Reading a binder interface on L-threonylcarbamoyladenylate synthase, one replacement at a time

The target is L-threonylcarbamoyladenylate synthase from a Gammaproteobacteria bacterium; the chain used here may be one domain of it. Enzymes of this family help make a modified base found in many transfer RNAs. Every structure and every outcome below is computed, not measured, so whether any of these designs really binds is unknown.

Target sequence: MLASQVSQATVILQYGGVVAYSTETVLGLGCDPNNQQAVNRILWLKNRAIENGLIMLVNNIVSLQQYTTSLTAEQVASISSAENTTWLIPANDQAPSWMLGKHETLAMRITQHPTANPLSAATHGIVSTSANVSSYKILADQDEVRDWFGPHVDYIIVGETGSSVPSKIIDLITGEKLR

Starting binder sequence: QKKKDYYDDDYDDGKKKTLEEHLENFIKQAKNFLKKAKNLEDLEFLFEMLPYSLPLFKKIKKKKEEEEKEKQ

The binder is a 72-residue miniprotein with a long, charged N-terminal loop followed by two helices. In the starting model, both helices gather around target Trp44. Phe26 on the first helix and Phe45, Leu46 and Met49 on the second all pack against it, while binder Ser53 hydrogen-bonds to it. Further along the second helix, Leu56, Lys59, Ile60 and Lys63 lie against target Trp148, and Lys59 also forms a salt bridge with target Asp147. The loop runs over another part of the target: binder Tyr6 meets His103, Tyr7 meets Leu88 and Ala107, and Asp8 pairs with Arg48.

Each variant below is made from the reference, which is the starting design until a variant is predicted to bind better and takes its place.

1. Say what N25Q, on the binder's first helix, does to the interaction with the target. Prediction: it tightens the interaction, and Gln25 enters the reference. Asn25 hydrogen-bonds to target Asn47, both to its side chain and to its backbone. Gln25, one carbon longer, only packs against Asn47, and binder Gln29 loses its bond to the backbone of Arg48. In return, binder Phe33 now packs on target Trp44. That added aromatic contact may outweigh the lost hydrogen bonds, though the contacts don't settle the matter.

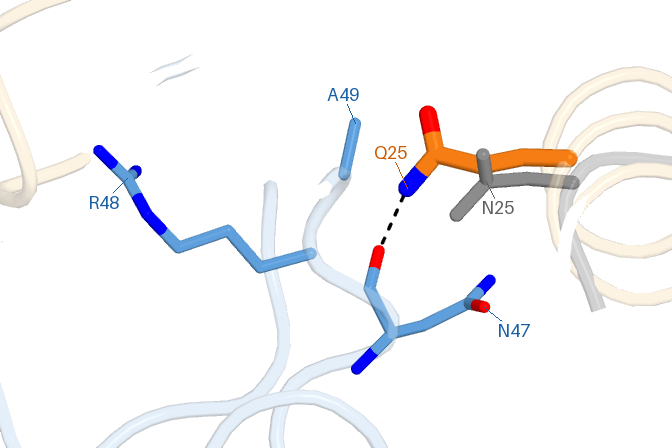
Close-up of N25Q, with the old side chain gray, the new one orange, and target residues Asn47, Arg48 and Ala49 blue. Throughout, dashed lines are the polar contacts of just the one model drawn; the text goes by what most predictions agree on, which may be fewer bonds.

2. Is complex formation with the target favoured or disfavoured by L46H, on the second helix? Prediction: disfavoured, so the reference keeps Leu46. Leucine packs against target Trp44; His46 hydrogen-bonds to it instead. Nearby, binder Phe45 loses its own packing on Trp44 and Met49 its packing on Leu45. Binder Gln29, Ala30 and Phe33 pick up new contacts, but these don't make up the computed loss. A likely reason is that a polar ring suits this greasy spot less well than a plain hydrophobic side chain.

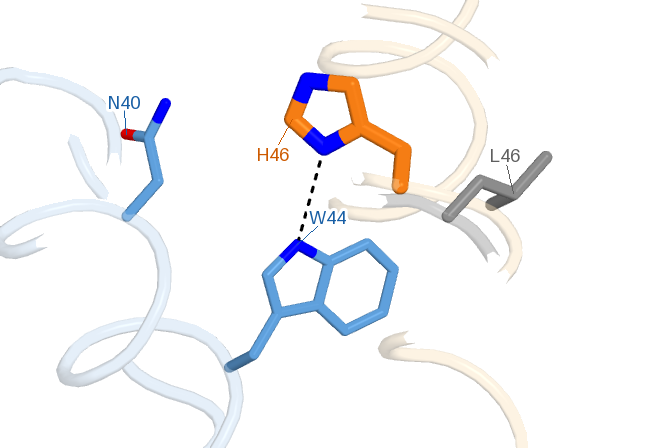
Close-up of L46H, with target residues Asn40 and Trp44.

3. Should F26W together with F45N be considered a gain-of-binding variant? Prediction: no, it loses binding, and both phenylalanines stay in the reference. Trp26 still packs on target Trp44 and adds a hydrogen bond from its backbone to Asn47. Position 45 changes more. Phe45 packs on target Gln37, Asn40, Arg41 and Trp44, whereas Asn45 keeps only a hydrogen bond to Gln37. Losing that broad aromatic packing probably matters, but the two replacements are made together and their effects can't be separated.

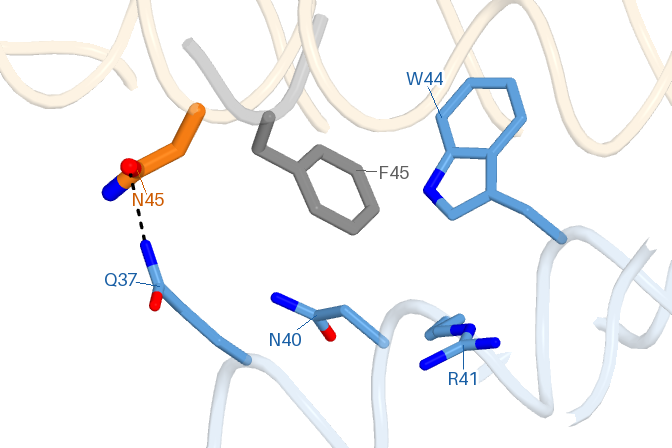
Close-up of F45N, with target residues Gln37, Asn40, Arg41 and Trp44.

4. Explain what I27V together with Y52F does to the binding of the binder. Prediction: it leaves binding about unchanged, and the reference stays as it is. Residue 27 has no steady contact with the target in either form. At position 52, on the second helix, tyrosine hydrogen-bonds to the backbone of target Leu45 and packs on Leu45, Phe149 and His152. Phenylalanine gives up the hydrogen bond but keeps all the packing. The aromatic ring may therefore count for more here than the hydroxyl.

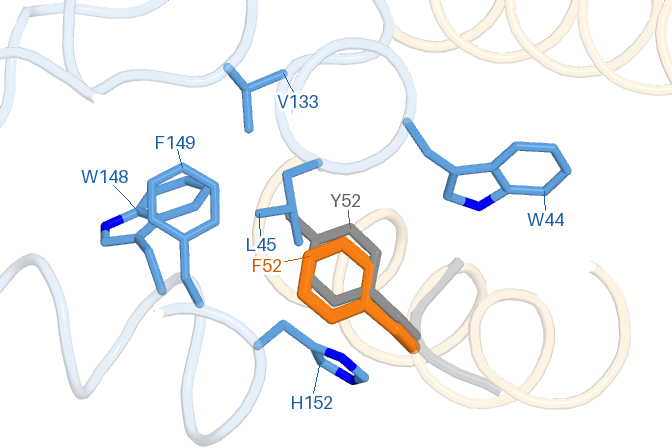
Close-up of Y52F, with target residues Trp44, Leu45, Val133, Trp148, Phe149 and His152.

5. Which direction does binding move with K16Y, in the loop just before the first helix? Prediction: upward, and Tyr16 joins Gln25 in the reference. Lys16 makes only marginal contact with target Ser135, while Tyr16 packs across Ser135, Tyr136 and Lys137. Its neighbours engage as well: binder Lys17 forms hydrogen bonds with Ser135, and His22 packs on that same residue. An aromatic ring carrying a polar hydroxyl plausibly suits this mixed patch, and the replacement also removes a positive charge from the neighbourhood of target Lys137.

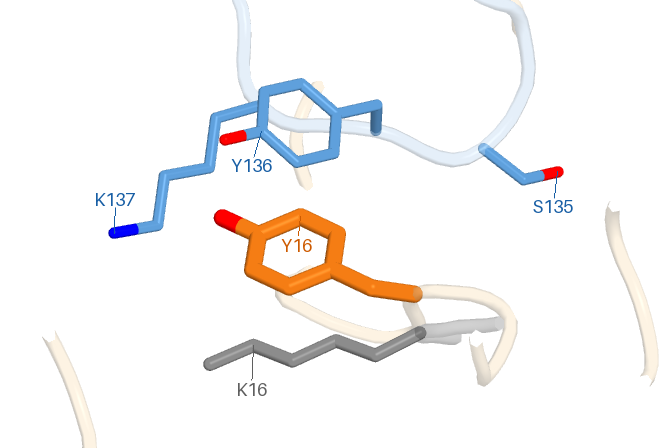
Close-up of K16Y, with target residues Ser135, Tyr136 and Lys137.

6. Say what L50M, on the second helix, does to the interaction with the target. Prediction: nothing notable; the interaction holds, and Leu50 stays in the reference. Both side chains pack on target Trp44. The one listed loss is at binder Tyr52, which no longer packs on target Leu45. Leucine and methionine are both hydrophobic and similar in size, which fits the flat result.

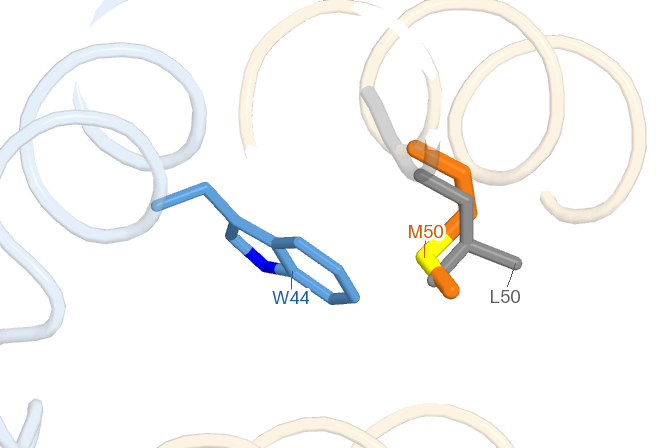
Close-up of L50M, with target residue Trp44.

7. Is complex formation with the target favoured or disfavoured by Y6M together with F33M? Prediction: disfavoured, so Tyr6 and Phe33 remain in the reference. The direct contacts don't show why. Met6, in the loop, still meets target His103 and adds Leu88 and Leu178, while Met33, on the first helix, still packs on Trp44. Binder Tyr7 even gains contacts with Gly53, Leu54 and Ile55. The listed loss is a salt bridge between binder Glu67 and target Lys137, which may contribute. This variant alone can't say which methionine is responsible.

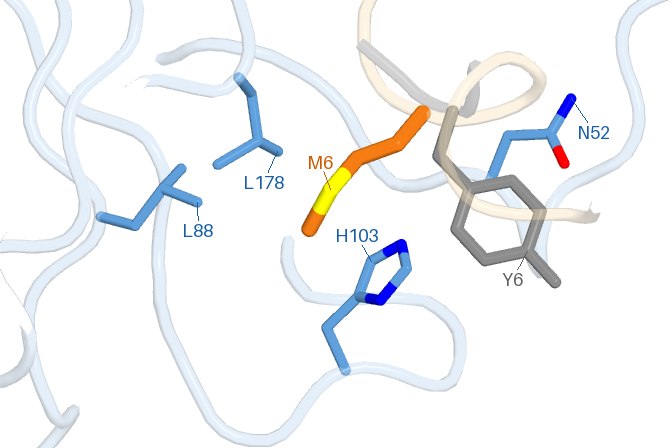
Close-up of Y6M, with target residues Asn52, Leu88, His103 and Leu178.

8. Should Q1E, at the very start of the loop, be considered a gain-of-binding variant? Prediction: no, binding is about neutral, and Gln1 stays in the reference. Neither glutamine nor glutamate has a steady contact with the target here, and no other contact changes. A side chain that stays clear of the surface has little means of altering the interface, even when it brings a negative charge.

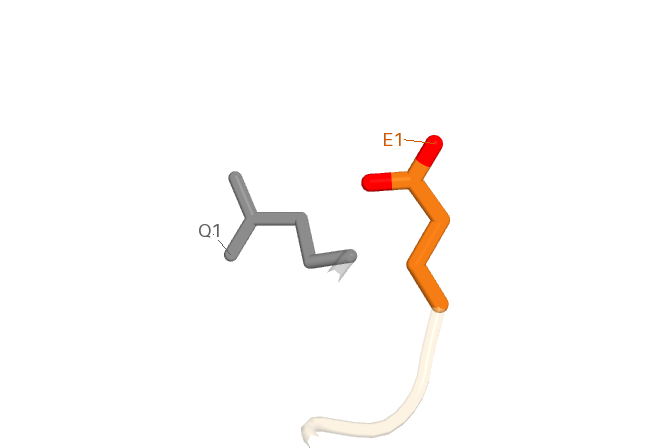
Close-up of Q1E, with the old binder laid onto the new pose and no target residue close enough to be drawn.

9. Explain what Y16W does to the binding of the binder. Prediction: it impairs binding, and the reference keeps Tyr16. The contacts don't account for this. Trp16 packs on the same target residues as Tyr16, namely Ser135, Tyr136 and Lys137, and binder Leu56 gains packing on Leu45 and Phe149. One possibility is that the larger ring, which lacks tyrosine's hydroxyl, fits this partly polar patch less comfortably.

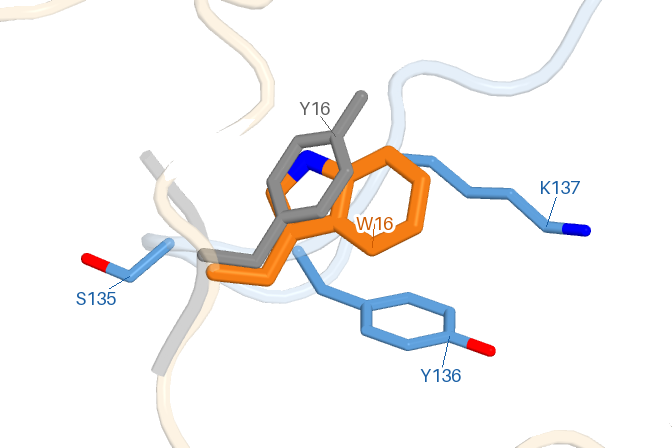
Close-up of Y16W, with target residues Ser135, Tyr136 and Lys137.

10. Which direction does binding move with Y52P, in the second helix? Prediction: sharply downward, and Tyr52 stays in the reference. In the reference, Tyr52 packs on target Leu45 and His152. With Pro52 the model doesn't settle on a trustworthy placement, so there are no new contacts to interpret. Proline is a poor fit within a helix and has no aromatic ring to replace the lost packing; either could plausibly contribute.

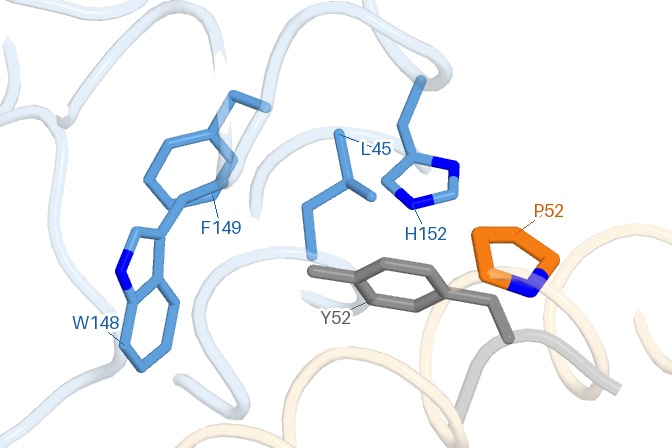
Close-up of Y52P, with target residues Leu45, Trp148, Phe149 and His152.

11. Say what Y16L together with Q25R does to the interaction with the target. Prediction: it loosens the interaction severely, so Tyr16 and Gln25 both stay in the reference. Leu16 touches target Tyr136 and Trp148 but loses Ser135 and Lys137. Arg25 still packs on Asn47 and gains a hydrogen bond to Ser135. Meanwhile the loop gives up several contacts: Asp9's backbone bond to Ser130, Asp10's salt bridge with Arg179, and Tyr11's packing on Pro166. Those losses are a likely part of the drop, but the pair doesn't show which replacement causes them.

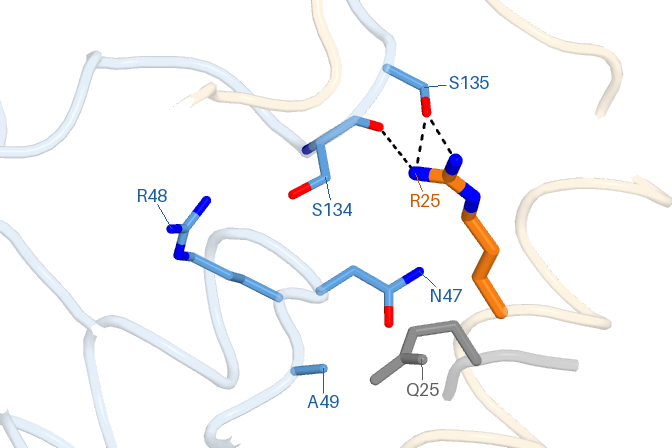
Close-up of Q25R, with target residues Asn47, Arg48, Ala49, Ser134 and Ser135.

12. Is complex formation with the target favoured or disfavoured by H22Q, near the start of the first helix? Prediction: disfavoured, and His22 stays in the reference. Gln22 keeps the backbone hydrogen bond to target Asn47 and adds two more, one to Asn47 and one to the backbone of Ser134. It loses histidine's packing on Ser135, however. Elsewhere, binder Lys17 loses its side-chain hydrogen bond to Ser135, Phe33 its packing on Trp44, and Phe45 its packing on Arg41. The extra polar contacts apparently don't repay this lost packing.

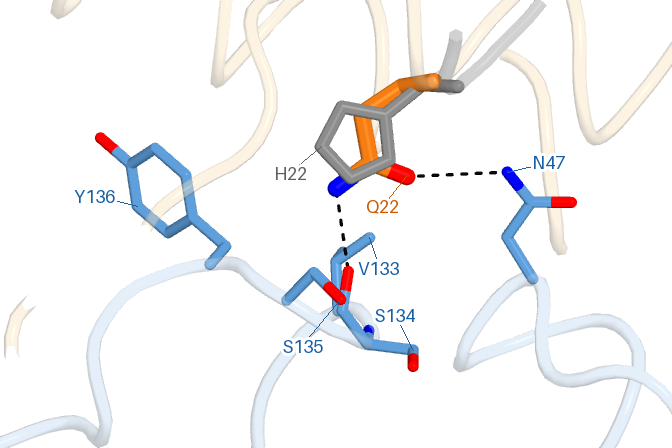
Close-up of H22Q, with target residues Asn47, Val133, Ser134, Ser135 and Tyr136.

13. Should Q1R together with H22Q be considered a gain-of-binding variant? Prediction: no, it loses binding, and the reference is unchanged. Arg1 has no steady contact with the target, just like Gln1. Gln22 makes the same new hydrogen bonds as in the previous variant, and the same contacts disappear at binder Lys17, Phe33 and Phe45. Since H22Q alone is also predicted to weaken binding, it can account for the direction of this result; Arg1 offers no visible rescue.

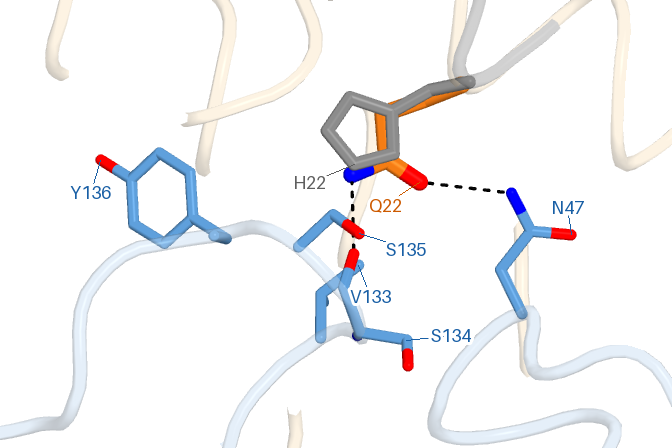
Close-up of H22Q, made here alongside Q1R, with target residues Asn47, Val133, Ser134, Ser135 and Tyr136.

14. Explain what Y6L, in the loop, does to the binding of the binder. Prediction: it leaves binding about unchanged, and Tyr6 stays in the reference. Tyrosine and leucine both pack on target His103, and no other contact is listed as changing. The shared hydrophobic contact seems to be enough here, with no clear need for an aromatic ring.

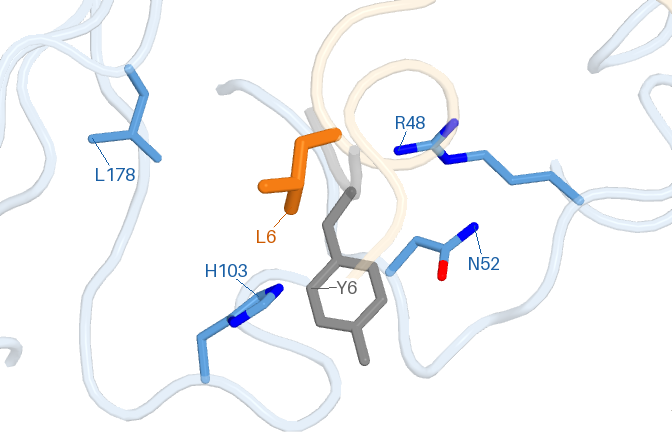
Close-up of Y6L, with target residues Arg48, Asn52, His103 and Leu178.

15. Which direction does binding move with Q25D, on the first helix? Prediction: nowhere much; it stays about flat, and Gln25 remains in the reference. Gln25 packs on target Asn47 and Ala49, while the shorter Asp25 only grazes Asn47. Binder Lys17 also loses its side-chain hydrogen bond to Ser135, and Phe45 gains packing on Gln37. The modelled interface seems able to absorb a weaker contact at this position.

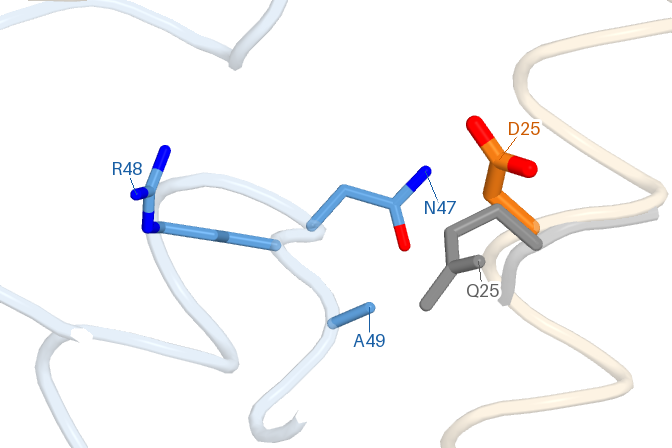
Close-up of Q25D, with target residues Asn47, Arg48 and Ala49.

16. Say what F45I together with K59Y, both on the second helix, does to the interaction with the target. Prediction: it loosens the interaction severely, so Phe45 and Lys59 stay in the reference. Phe45 packs on target Asn40, Arg41 and Trp44; Ile45 has no steady contact at all. Tyr59 keeps the packing on Trp148 and adds Tyr136, but loses lysine's salt bridge with Asp147. Binder Phe33 also comes away from Trp44, and Met49 from Leu45. Lost aromatic packing and lost charge pairing are both plausible causes, and they can't be separated here.

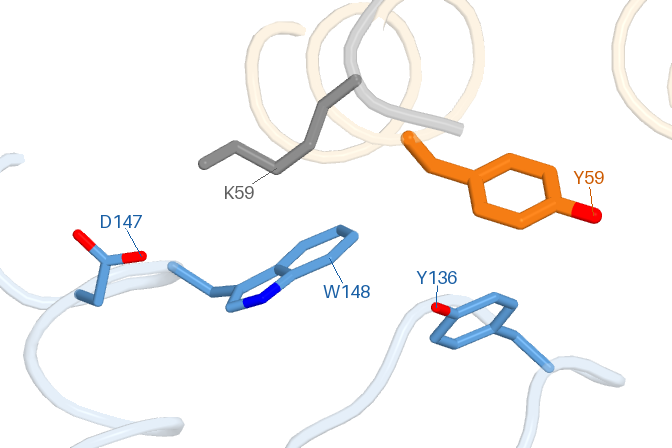
Close-up of K59Y, with target residues Tyr136, Asp147 and Trp148.

17. Is complex formation with the target favoured or disfavoured by S53M together with I60L, both on the second helix? Prediction: favoured, and both replacements enter the reference. Ser53 only grazes target Trp44, whereas Met53 packs against it. Leu60 keeps the packing on Trp148 and exchanges Val133 for Tyr136. Binder Phe57 loses its contact with Asn47. More hydrophobic surface against Trp44 is a reasonable explanation, but the gain belongs to the pair, as neither replacement is tested alone.

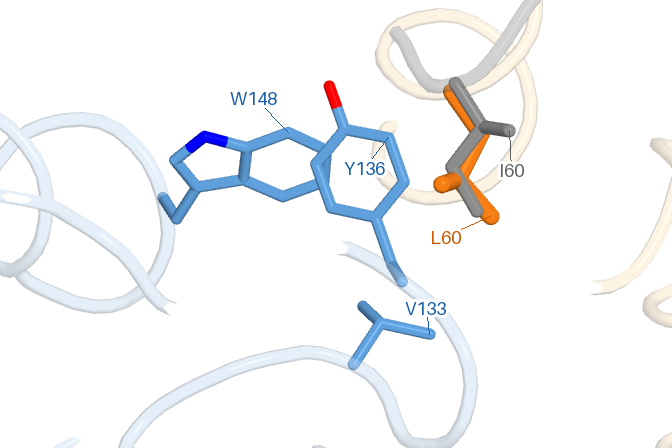
Close-up of I60L, with target residues Val133, Tyr136 and Trp148.

The last reference is the best design overall. It carries K16Y, N25Q, S53M and I60L, and it is predicted to bind far better than the starting design, with a confidently modelled interface.

Best binder sequence: QKKKDYYDDDYDDGKYKTLEEHLEQFIKQAKNFLKKAKNLEDLEFLFEMLPYMLPLFKKLKKKKEEEEKEKQ

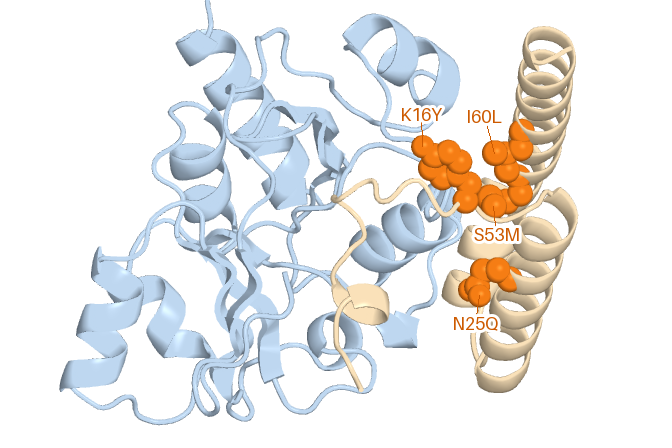
The whole final complex, with the target pale blue, the binder pale orange, and the side chains that differ from the start shown as orange spheres.

What this target wants from a binder

The predictions favor a hydrophobic cluster around target Trp44. In the best design, binder Phe26, Phe33, Phe45, Leu46, Met49 and Met53 all pack there. Position 46 favors leucine over histidine. Position 45 appears to want phenylalanine: both variants that replace it do worse, although each carries a second replacement. Leucine and methionine serve about equally well at position 50.

Next to this cluster, position 52 favors an aromatic side chain, with or without the hydroxyl, and proline there should be avoided. Further along the helix, Leu56, Lys59, Leu60 and Lys63 cover target Trp148. Lysine at 59 also pairs with Asp147, and keeping that charge looks prudent, though its loss is only seen alongside F45I.

Around target Ser135, Tyr136 and Lys137, position 16 favors tyrosine over lysine and tryptophan; leucine appears only in a poor pair. Histidine at 22 is preferred to glutamine, even though glutamine forms more hydrogen bonds. Position 25 is more forgiving: glutamine is favored over asparagine, and aspartate does about as well as glutamine.

In the loop, Asp9 and Asp10 form salt bridges with target Arg48 and Arg179, so acidic side chains suit that stretch. Position 6 accepts tyrosine or leucine against His103, and position 1 offers little to gain.

The broader lesson is that counting hydrogen bonds can mislead here. The predictions favor hydrophobic and aromatic packing on the two tryptophans, opposite charges where the target offers them, and an unbroken second helix.